# Mutating a minibinder against an FtsQ/DivIB domain protein

The target was Cell division protein FtsQ/DivIB C-terminal domain-containing protein, from unclassified Hydrogenophilales.

Target sequence: MVVSLVEQVPVARWNDNALVNGEGGVFVAAASGALPRLSGPEESSAEVVAAYQRYQTALKPLDMNIAELRLSPRRAWWIRLDNGMELALGRQQTDARLARFVLFYPRLLSAQAVTHIAPVKALGSAMAEGGILKPAAPIIPLSVDLRYADGFAVRMPNGVSPFKPSTS

Starting binder: DLPDIISEEELKKLGNAVFYEKDGVSYLLNIDPKKPYLVEIYDKNGNPISNPKEITKKEASSFIRRLLRDRAKRED

In silico complex, binder last:
């Protein structure tokens, strides 16, 4: 019998103690911690890898990466993005639900990145005393629940509004 | 059989905002009870139709009930 060694190339971590390749093959090896985490029922590794690739492609317009993808025992899908945002996709129509999120996500945050450009004297070089810097970074939702036929629910941090501040 | 006003406990479960779509029109609602309820309306392409408008808690509850009704049917 000829033993041939095929070098396994992981695309993700699988459950607690394994790795998974691009075809869903599960293997145990040492890996550095730069891989996304995929999890699900043990027999589902190929399905979860295929979903990871499909959902990652769908997220490309937003330049977001999946840090964690989970398939529950009841077959519900859940994502954590590399910006920390969590998406609950549920069991049905998950590609359509994700596409809806991708289409409307820019509207959720559009105002906060733009409205802080004040043309006033405050743009002068007075790096104020106060000594406190206040970056105008967009506020990322904590979570989005996509498990609705006609919409989704958003949890913002610290009661932040998804609407742009008034510029009156 | 449904109350006119969504309770604060139900709102906490949802979060701070909802997006709702019906008949090609989309609505983004602020639902934080410590702030004015605002709605912004968008066309099919996601372009805003108007500036955000303040609505009553009763009006906001009506949108939220439609969203909640669909979820209860779907995720068992």
């Amino acid at each position: 019998m000829v033993v041939s060694l095929v070098e396994q190339v992981p695309v993700a971590r699988w459950n607690d103690n394994a790795l998974v390749n691009g075809e869903g093959g599960v293997f145990v090896a040492a890996a550095s911690g730069a891989l996304p985490r995929l999890s699900g029922p043990e027999e589902s590794s190929a399905e979860v890898v295929a979903a990871y690739q499909r959902y990652q492609t769908a997220l490309k317009p937003l330049d977001m990466n999946i840090a964690e993808l989970r398939l529950s025992p009841r077959r519900a899908w859940w994502i954590r993005l590399d910006n920390g945002m969590e998406l609950a996709l549920g069991r049905q129509q998950t590609d359509a639900r994700l596409a809806r999120f991708v289409l409307f996500y820019p509207r959720l945050l559009s105002a906060q990145a733009v409205t802080h450009i004040a043309p006033v004297k405050a743009l002068g070089s007075a790096m104020a005393e106060g000594g406190i810097l206040k970056p105008a970074a967009p506020i990322i939702p904590l979570s989005v629940d996509l498990r609705y036929a006609d919409g989704f629910a958003v949890r913002m941090p610290n009661g932040v509004s998804p609407f742009k501040p008034s510029t009156s | 059989d449904l109350p006119d006003i969504i309770s604060e406990e139900e709102l906490k479960k949802l979060g701070n905002a909802v997006f709702y779509e019906k008949d090609g029109v989309s609505y983004l609602l602020n639902i934080d009870p410590k702030k004015p309820y605002l709605v912004e309306i968008y066309d099919k392409n996601g372009n805003p139709i108007s500036n955000p408008k303040e609505i009553t808690k009763k009006e906001a509850s009506s949108f939220i009930r439609r969203l909640l009704r669909d979820r209860a049917k779907r995720e068992d």

Every structure and binding outcome here came from computation rather than measurement.

## Arg71 to Leu

Arg71 to Leu was predicted to do essentially nothing to binding, so the starting design remained the incumbent, the best so far. This binder loop position lost a salt bridge to the target's Asp145 and a hydrogen bond to Tyr148, but still packed against that ring. Relief of repulsion from the target's Arg147, and a new salt bridge from binder Asp76 to Arg97, may have compensated.

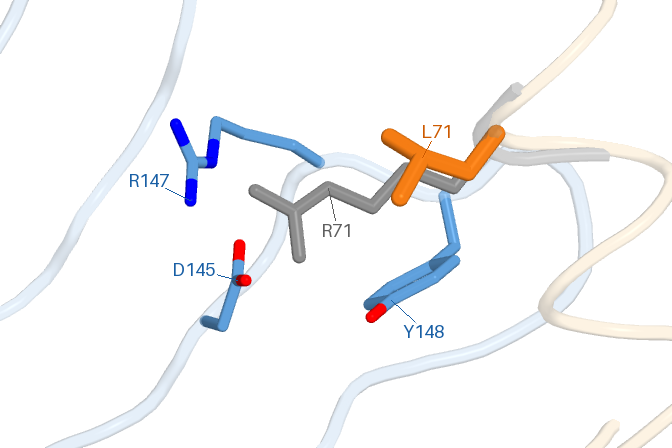
Arg71 to Leu near Asp145, Arg147 and Tyr148, with the old side chain gray, the new one orange and target residues blue. Only one of the repeated predictions is pictured each time, with dashes for its possible hydrogen bonds; the text follows the consensus of the predictions, so the two can differ.

## Phe19 to Asn and Asp70 to Glu

Introduced into the incumbent, these mutations produced a predicted loss in binding. Asn19, in the binder's first strand, kept the backbone pairing with the target's Phe152 but no longer packed against Arg100 or Phe104, while Glu70 left a negative charge beside the target's Asp150. A polar residue probably suited the aromatic patch poorly, though neither mutation was tested alone.

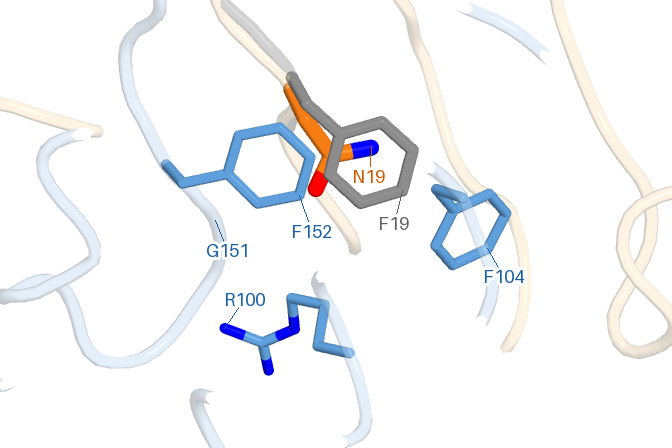
Phe19 to Asn near target Arg100, Phe104 and Phe152.

## Tyr20 to His, Glu21 to Arg and Arg71 to Leu

Under these mutations, the modelled interface became far weaker, and no reliable docking emerged. Binder Tyr20 had rested on the target's Asp150, and Glu21 had formed a salt bridge with its Arg100. Since Leu71 alone was tolerated, suspicion fell on the strand mutations, especially the charge reversal facing Arg100.

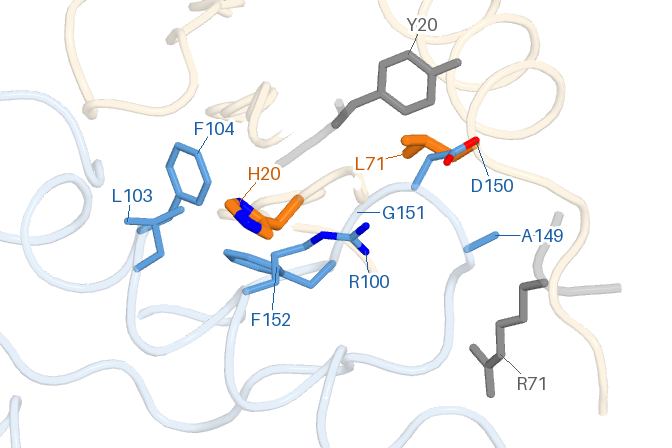
Arg71 to Leu and Tyr20 to His, laid onto the earlier design's pose, with target Arg100, Phe104, Asp150 and Phe152.

## Leu67 to Gln

Introducing Gln in place of Leu67 greatly decreased predicted affinity. From the binder's second helix, leucine had packed against the target's Tyr148 and Gly151. Glutamine kept only the Tyr148 contact, and binder Arg71 lost its hydrogen bond to that residue. The site appeared to need a nonpolar side chain.

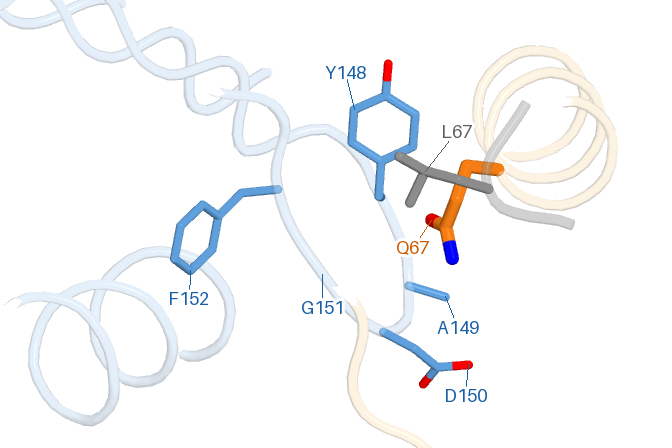
Leu67 to Gln near target Tyr148 and Gly151.

## Leu14 to Ile and Leu38 to Phe

Upon these mutations, the complex was predicted to form less readily. Binder position 14 only grazed the target either way, while Phe38 extended the packing on the target's Phe163 to Pro165 and Ser166. The contacts did not explain the decline.

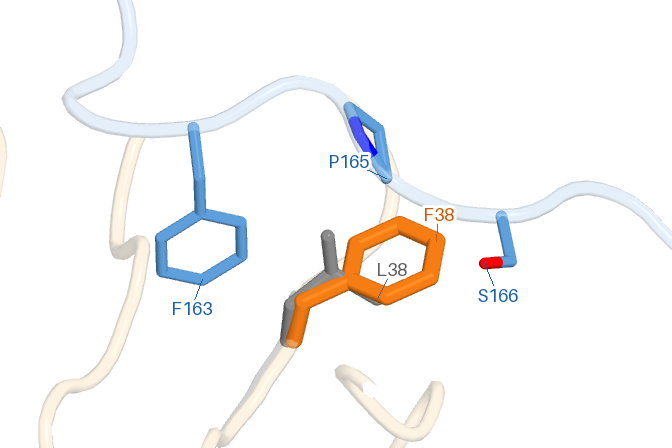
Leu38 to Phe near target Phe163, Pro165 and Ser166.

## Tyr42 to Glu

The effect of Tyr42 to Glu on predicted binding was a large reduction, with the binder's placement left uncertain. The tyrosine, in the third strand, had packed against the target's Arg107. Glutamate offered a complementary charge, but the ring's broad surface apparently mattered more.

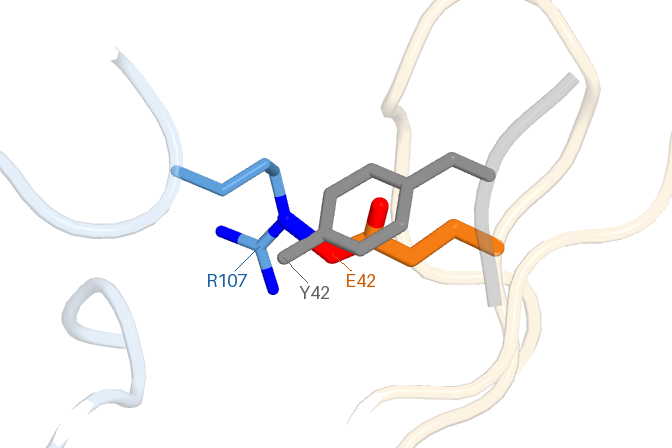
Tyr42 to Glu near target Arg107.

## Phe19 to Leu, Tyr42 to Glu and Arg71 to Lys

This candidate was predicted to bind far less well, and its docking was unresolved. Glu42 alone had done similar damage, so little could be learned about leucine facing the target's Phe152 or lysine facing its Asp145.

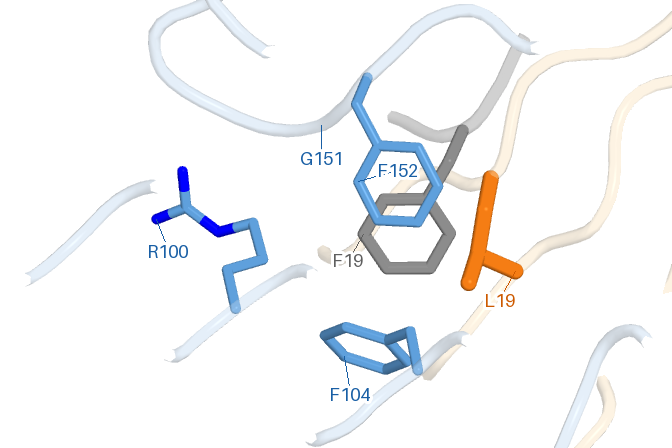
Phe19 to Leu near target Arg100, Phe104 and Phe152.

## Phe19 to Ile, Leu29 to Ile and Val39 to Ile

Together these mutations produced a predicted gain in binding, and the candidate became the incumbent. Ile19 kept its backbone pairing and packing with the target's Phe152, though not phenylalanine's contacts with Arg100 and Phe104. Binder positions 29 and 39 had little or no target contact. Isoleucine's β-branched side chain favors strands and may have steadied the binder's sheet, but no single mutation could be credited.

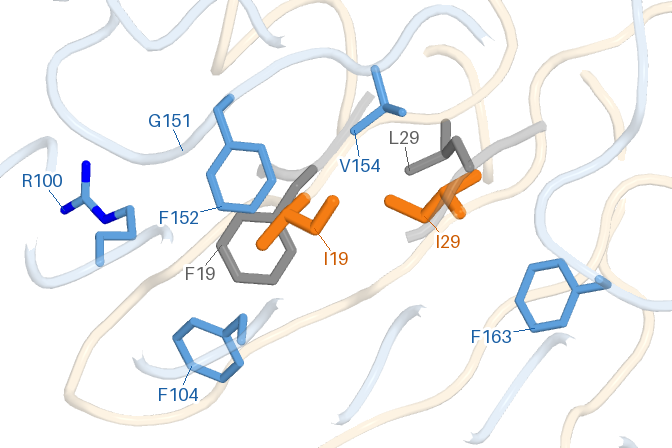
Phe19 to Ile and Leu29 to Ile, with target Phe104, Phe152 and Phe163.

## Leu14 to Ala, Leu28 to Glu and Leu38 to Met

With these mutations, the predicted interface became much weaker and had no dependable arrangement. Binder Leu28 had packed against the target's Leu108 and Phe163, and Leu38 against Phe163. Placing a charge on that nonpolar surface was the likeliest cause, although the other mutations may have contributed.

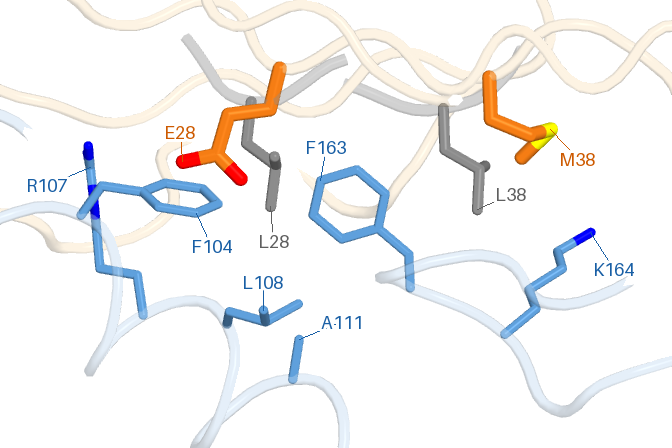
Leu28 to Glu and Leu38 to Met near target Leu108 and Phe163.

## Glu40 to Gln and Tyr42 to Phe

Introducing this pair increased predicted affinity, and both were carried into a new incumbent. Gln40 still packed against the target's Phe163, and Phe42, like the incumbent's tyrosine, lay against Phe104 and Arg107. Binder Leu28 gained contact with the target's Pro162. Removing a charge and a hydroxyl plausibly made this face cheaper to bury, but their contributions were not separated.

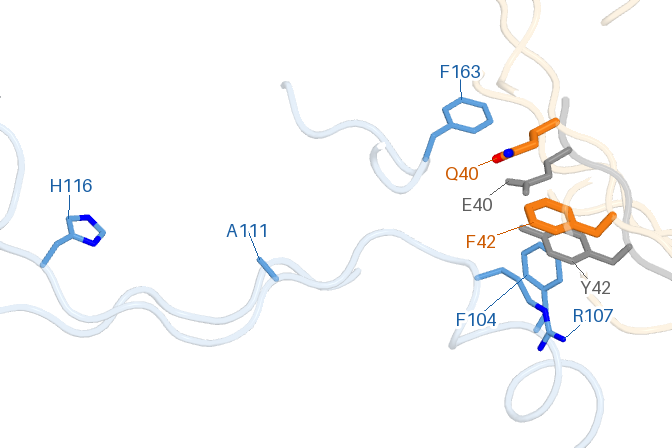
Tyr42 to Phe and Glu40 to Gln near target Phe104, Arg107 and Phe163.

## Leu67 to Phe

Upon Leu67 to Phe, the complex was expected to form less readily. The ring added contacts with the target's Phe152 and Ala153, but binder residues Ile19, Leu28 and Phe42 all lost contact with its Phe104. The extra bulk may have shifted the binder, trading distant packing for local packing.

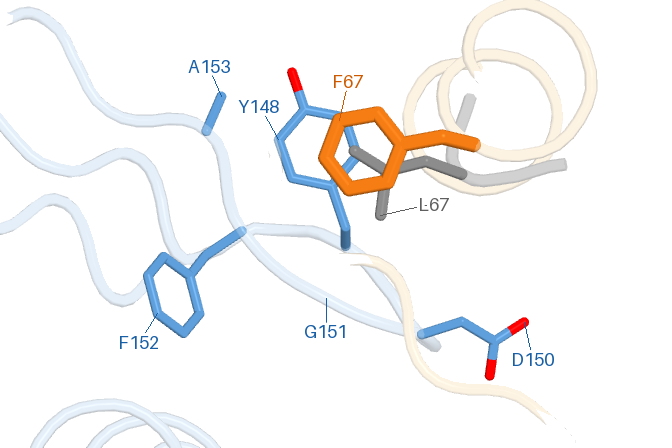
Leu67 to Phe near target Tyr148, Gly151, Phe152 and Ala153.

## Asp70 to Ser

The effect of Asp70 to Ser on predicted binding was an improvement, and this candidate became the incumbent. Aspartate, in the binder's second helix, had sat near the target's like-charged Asp150. Serine packed against Ala149 and Asp150 and hydrogen-bonded to their backbone, while binder Asp76 gained a salt bridge to the target's Arg147. A small, neutral side chain seemed to turn repulsion into a close fit.

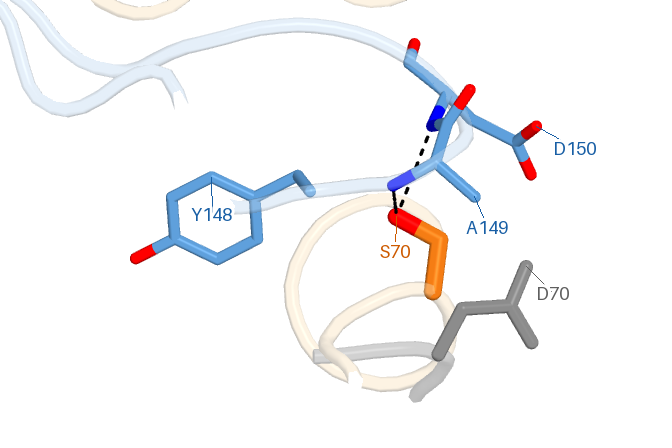
Asp70 to Ser near target Ala149 and Asp150.

## Asn16 to Phe

Asn16 to Phe was predicted to reduce binding sharply. This first-strand position kept its backbone pairing with the target's Val154, but lost packing on Arg155 and a hydrogen bond to the Met156 backbone. A ring cannot make that bond, which probably helped anchor the strand.

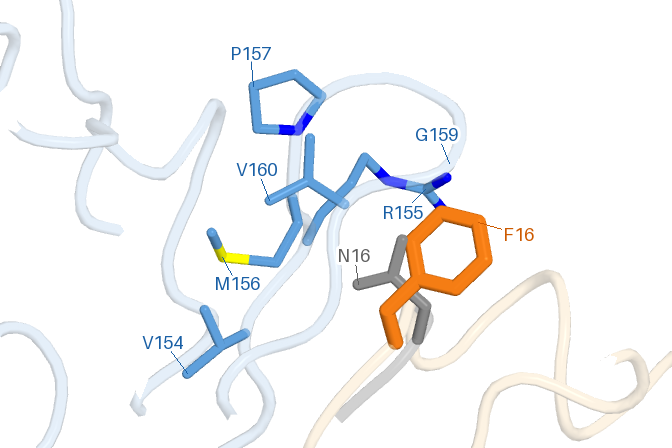
Asn16 to Phe near target Val154, Arg155 and Met156.

## Leu14 to Val, Gly15 to Asp and Val18 to Trp

These mutations produced a large predicted loss in binding. Trp18 kept valine's contact with the target's Ala153, but Val14 lost leucine's. Asp15 formed a salt bridge with the target's Arg155, yet binder Lys12 and Asn16 lost their contacts with that residue. Replacing a flexible glycine may have distorted the loop entering the first strand.

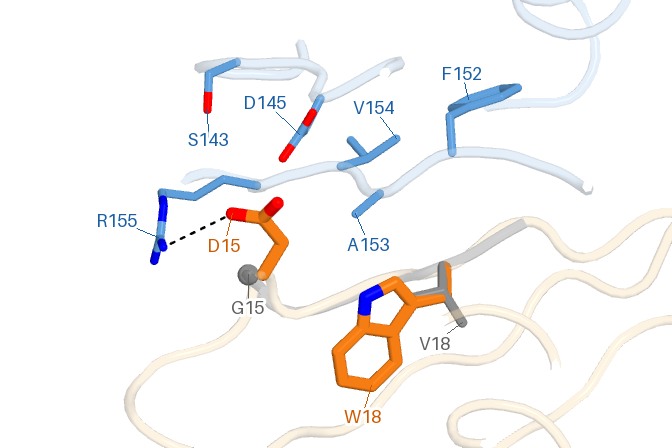
Gly15 to Asp and Val18 to Trp near target Ala153, Val154 and Arg155.

## Val18 to Trp and Leu67 to Val

Under this pair, the modelled interface was neither clearly stronger nor weaker, and the incumbent stayed. Trp18 added packing on the target's Tyr148, and Val67 still touched Tyr148 and Gly151. Tolerance of Trp18 here pointed to positions 14 and 15 in the preceding loss, although the smaller Val67 might have made room for it.

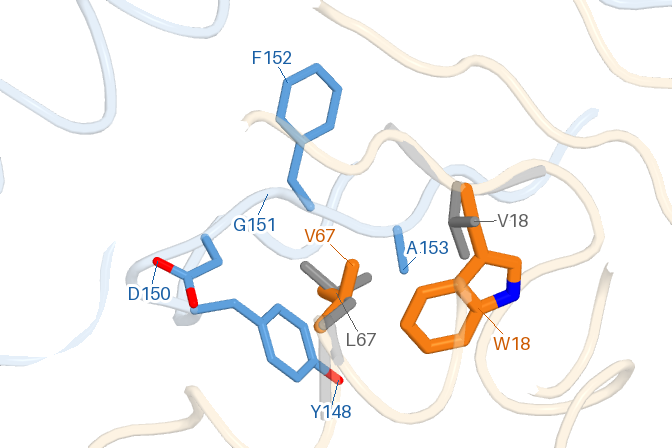
Leu67 to Val and Val18 to Trp near target Tyr148, Gly151 and Ala153.

## Ile29 to Leu

Restoring Leu29 left predicted affinity about unchanged, and Ile29 was retained. Leucine merely brushed the target's Phe163, and isoleucine had made no lasting contact. The earlier gain from three isoleucines therefore probably owed more to position 19 or 39.

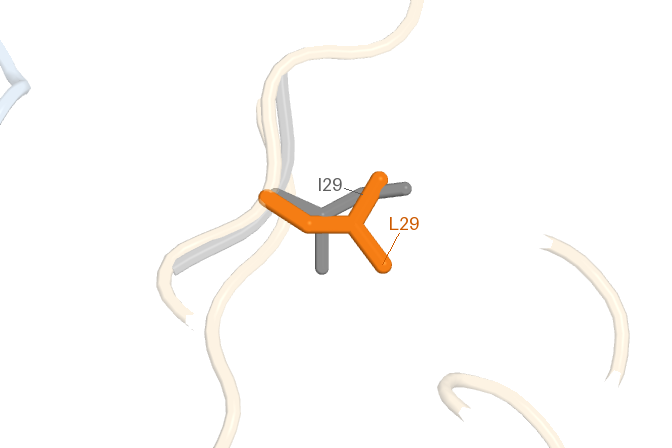
Ile29 to Leu, with no target residue near enough to draw.

## Ile19 to Val and Leu68 to Val

Upon these mutations, the complex was predicted to form about as readily, and neither was kept. Val19 preserved the incumbent's packing on the target's Phe104 and Phe152, suggesting that either β-branched residue sufficed. Val68 largely withdrew from the target's Tyr148 at no evident cost.

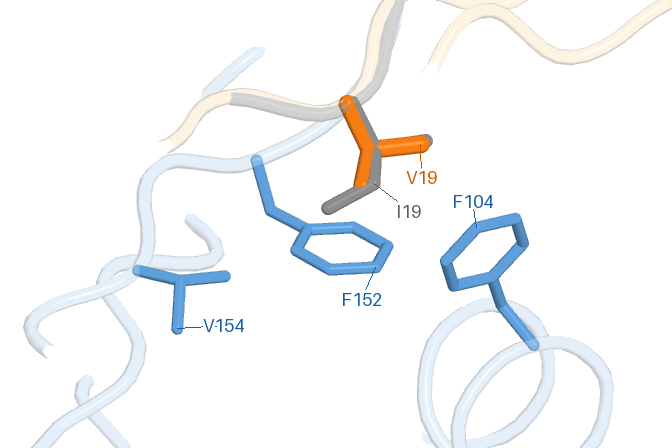
Ile19 to Val near target Phe104 and Phe152.

## What the predictions favored

The best design carried Ile19, Ile29, Ile39, Gln40, Phe42 and Ser70. It had a confidently modelled interface and was predicted to bind far better than the start.

Best sequence: DLPDIISEEELKKLGNAVIYEKDGVSYLINIDPKKPYLIQIFDKNGNPISNPKEITKKEASSFIRRLLRSRAKRED

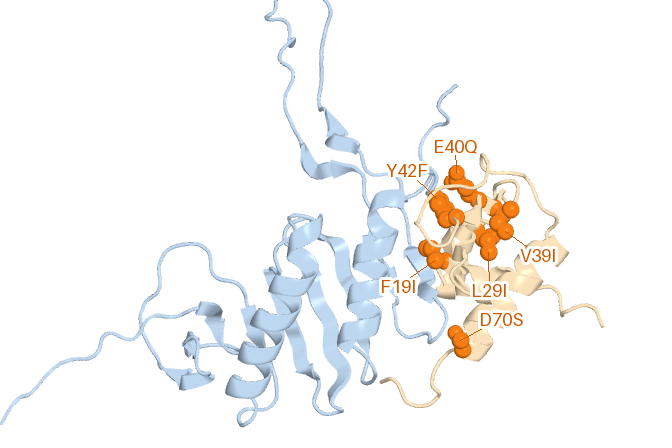
The final complex, with the target pale blue, the binder pale orange and side chains differing from the start as orange spheres.

The predictions favored a binder whose first strand paired with the target backbone at Asp150, Phe152 and Val154. Along that strand, they favored Asn16 bonding to the target's Met156, Ile or Val at 19 against Phe104 and Phe152, and probably an acidic residue at 21 facing Arg100.

On the neighboring strands, the preferred design placed Leu28, Leu38 and neutral Gln40 against the target's Phe163, and an aromatic ring at 42 against Phe104 and Arg107. Its second helix offered a modest aliphatic residue at 67 to Tyr148 and Gly151, and a small, neutral hydrogen-bonding residue at 70 to Ala149 and Asp150.

The predictions argued against Phe at 16, Glu at 42, Gln or Phe at 67, and an acid at 70. Less certainly, because they came with other mutations, they disfavored Asn19, Arg21, Glu28 and replacement of Gly15. Added contacts or complementary charges were not enough when existing packing was lost.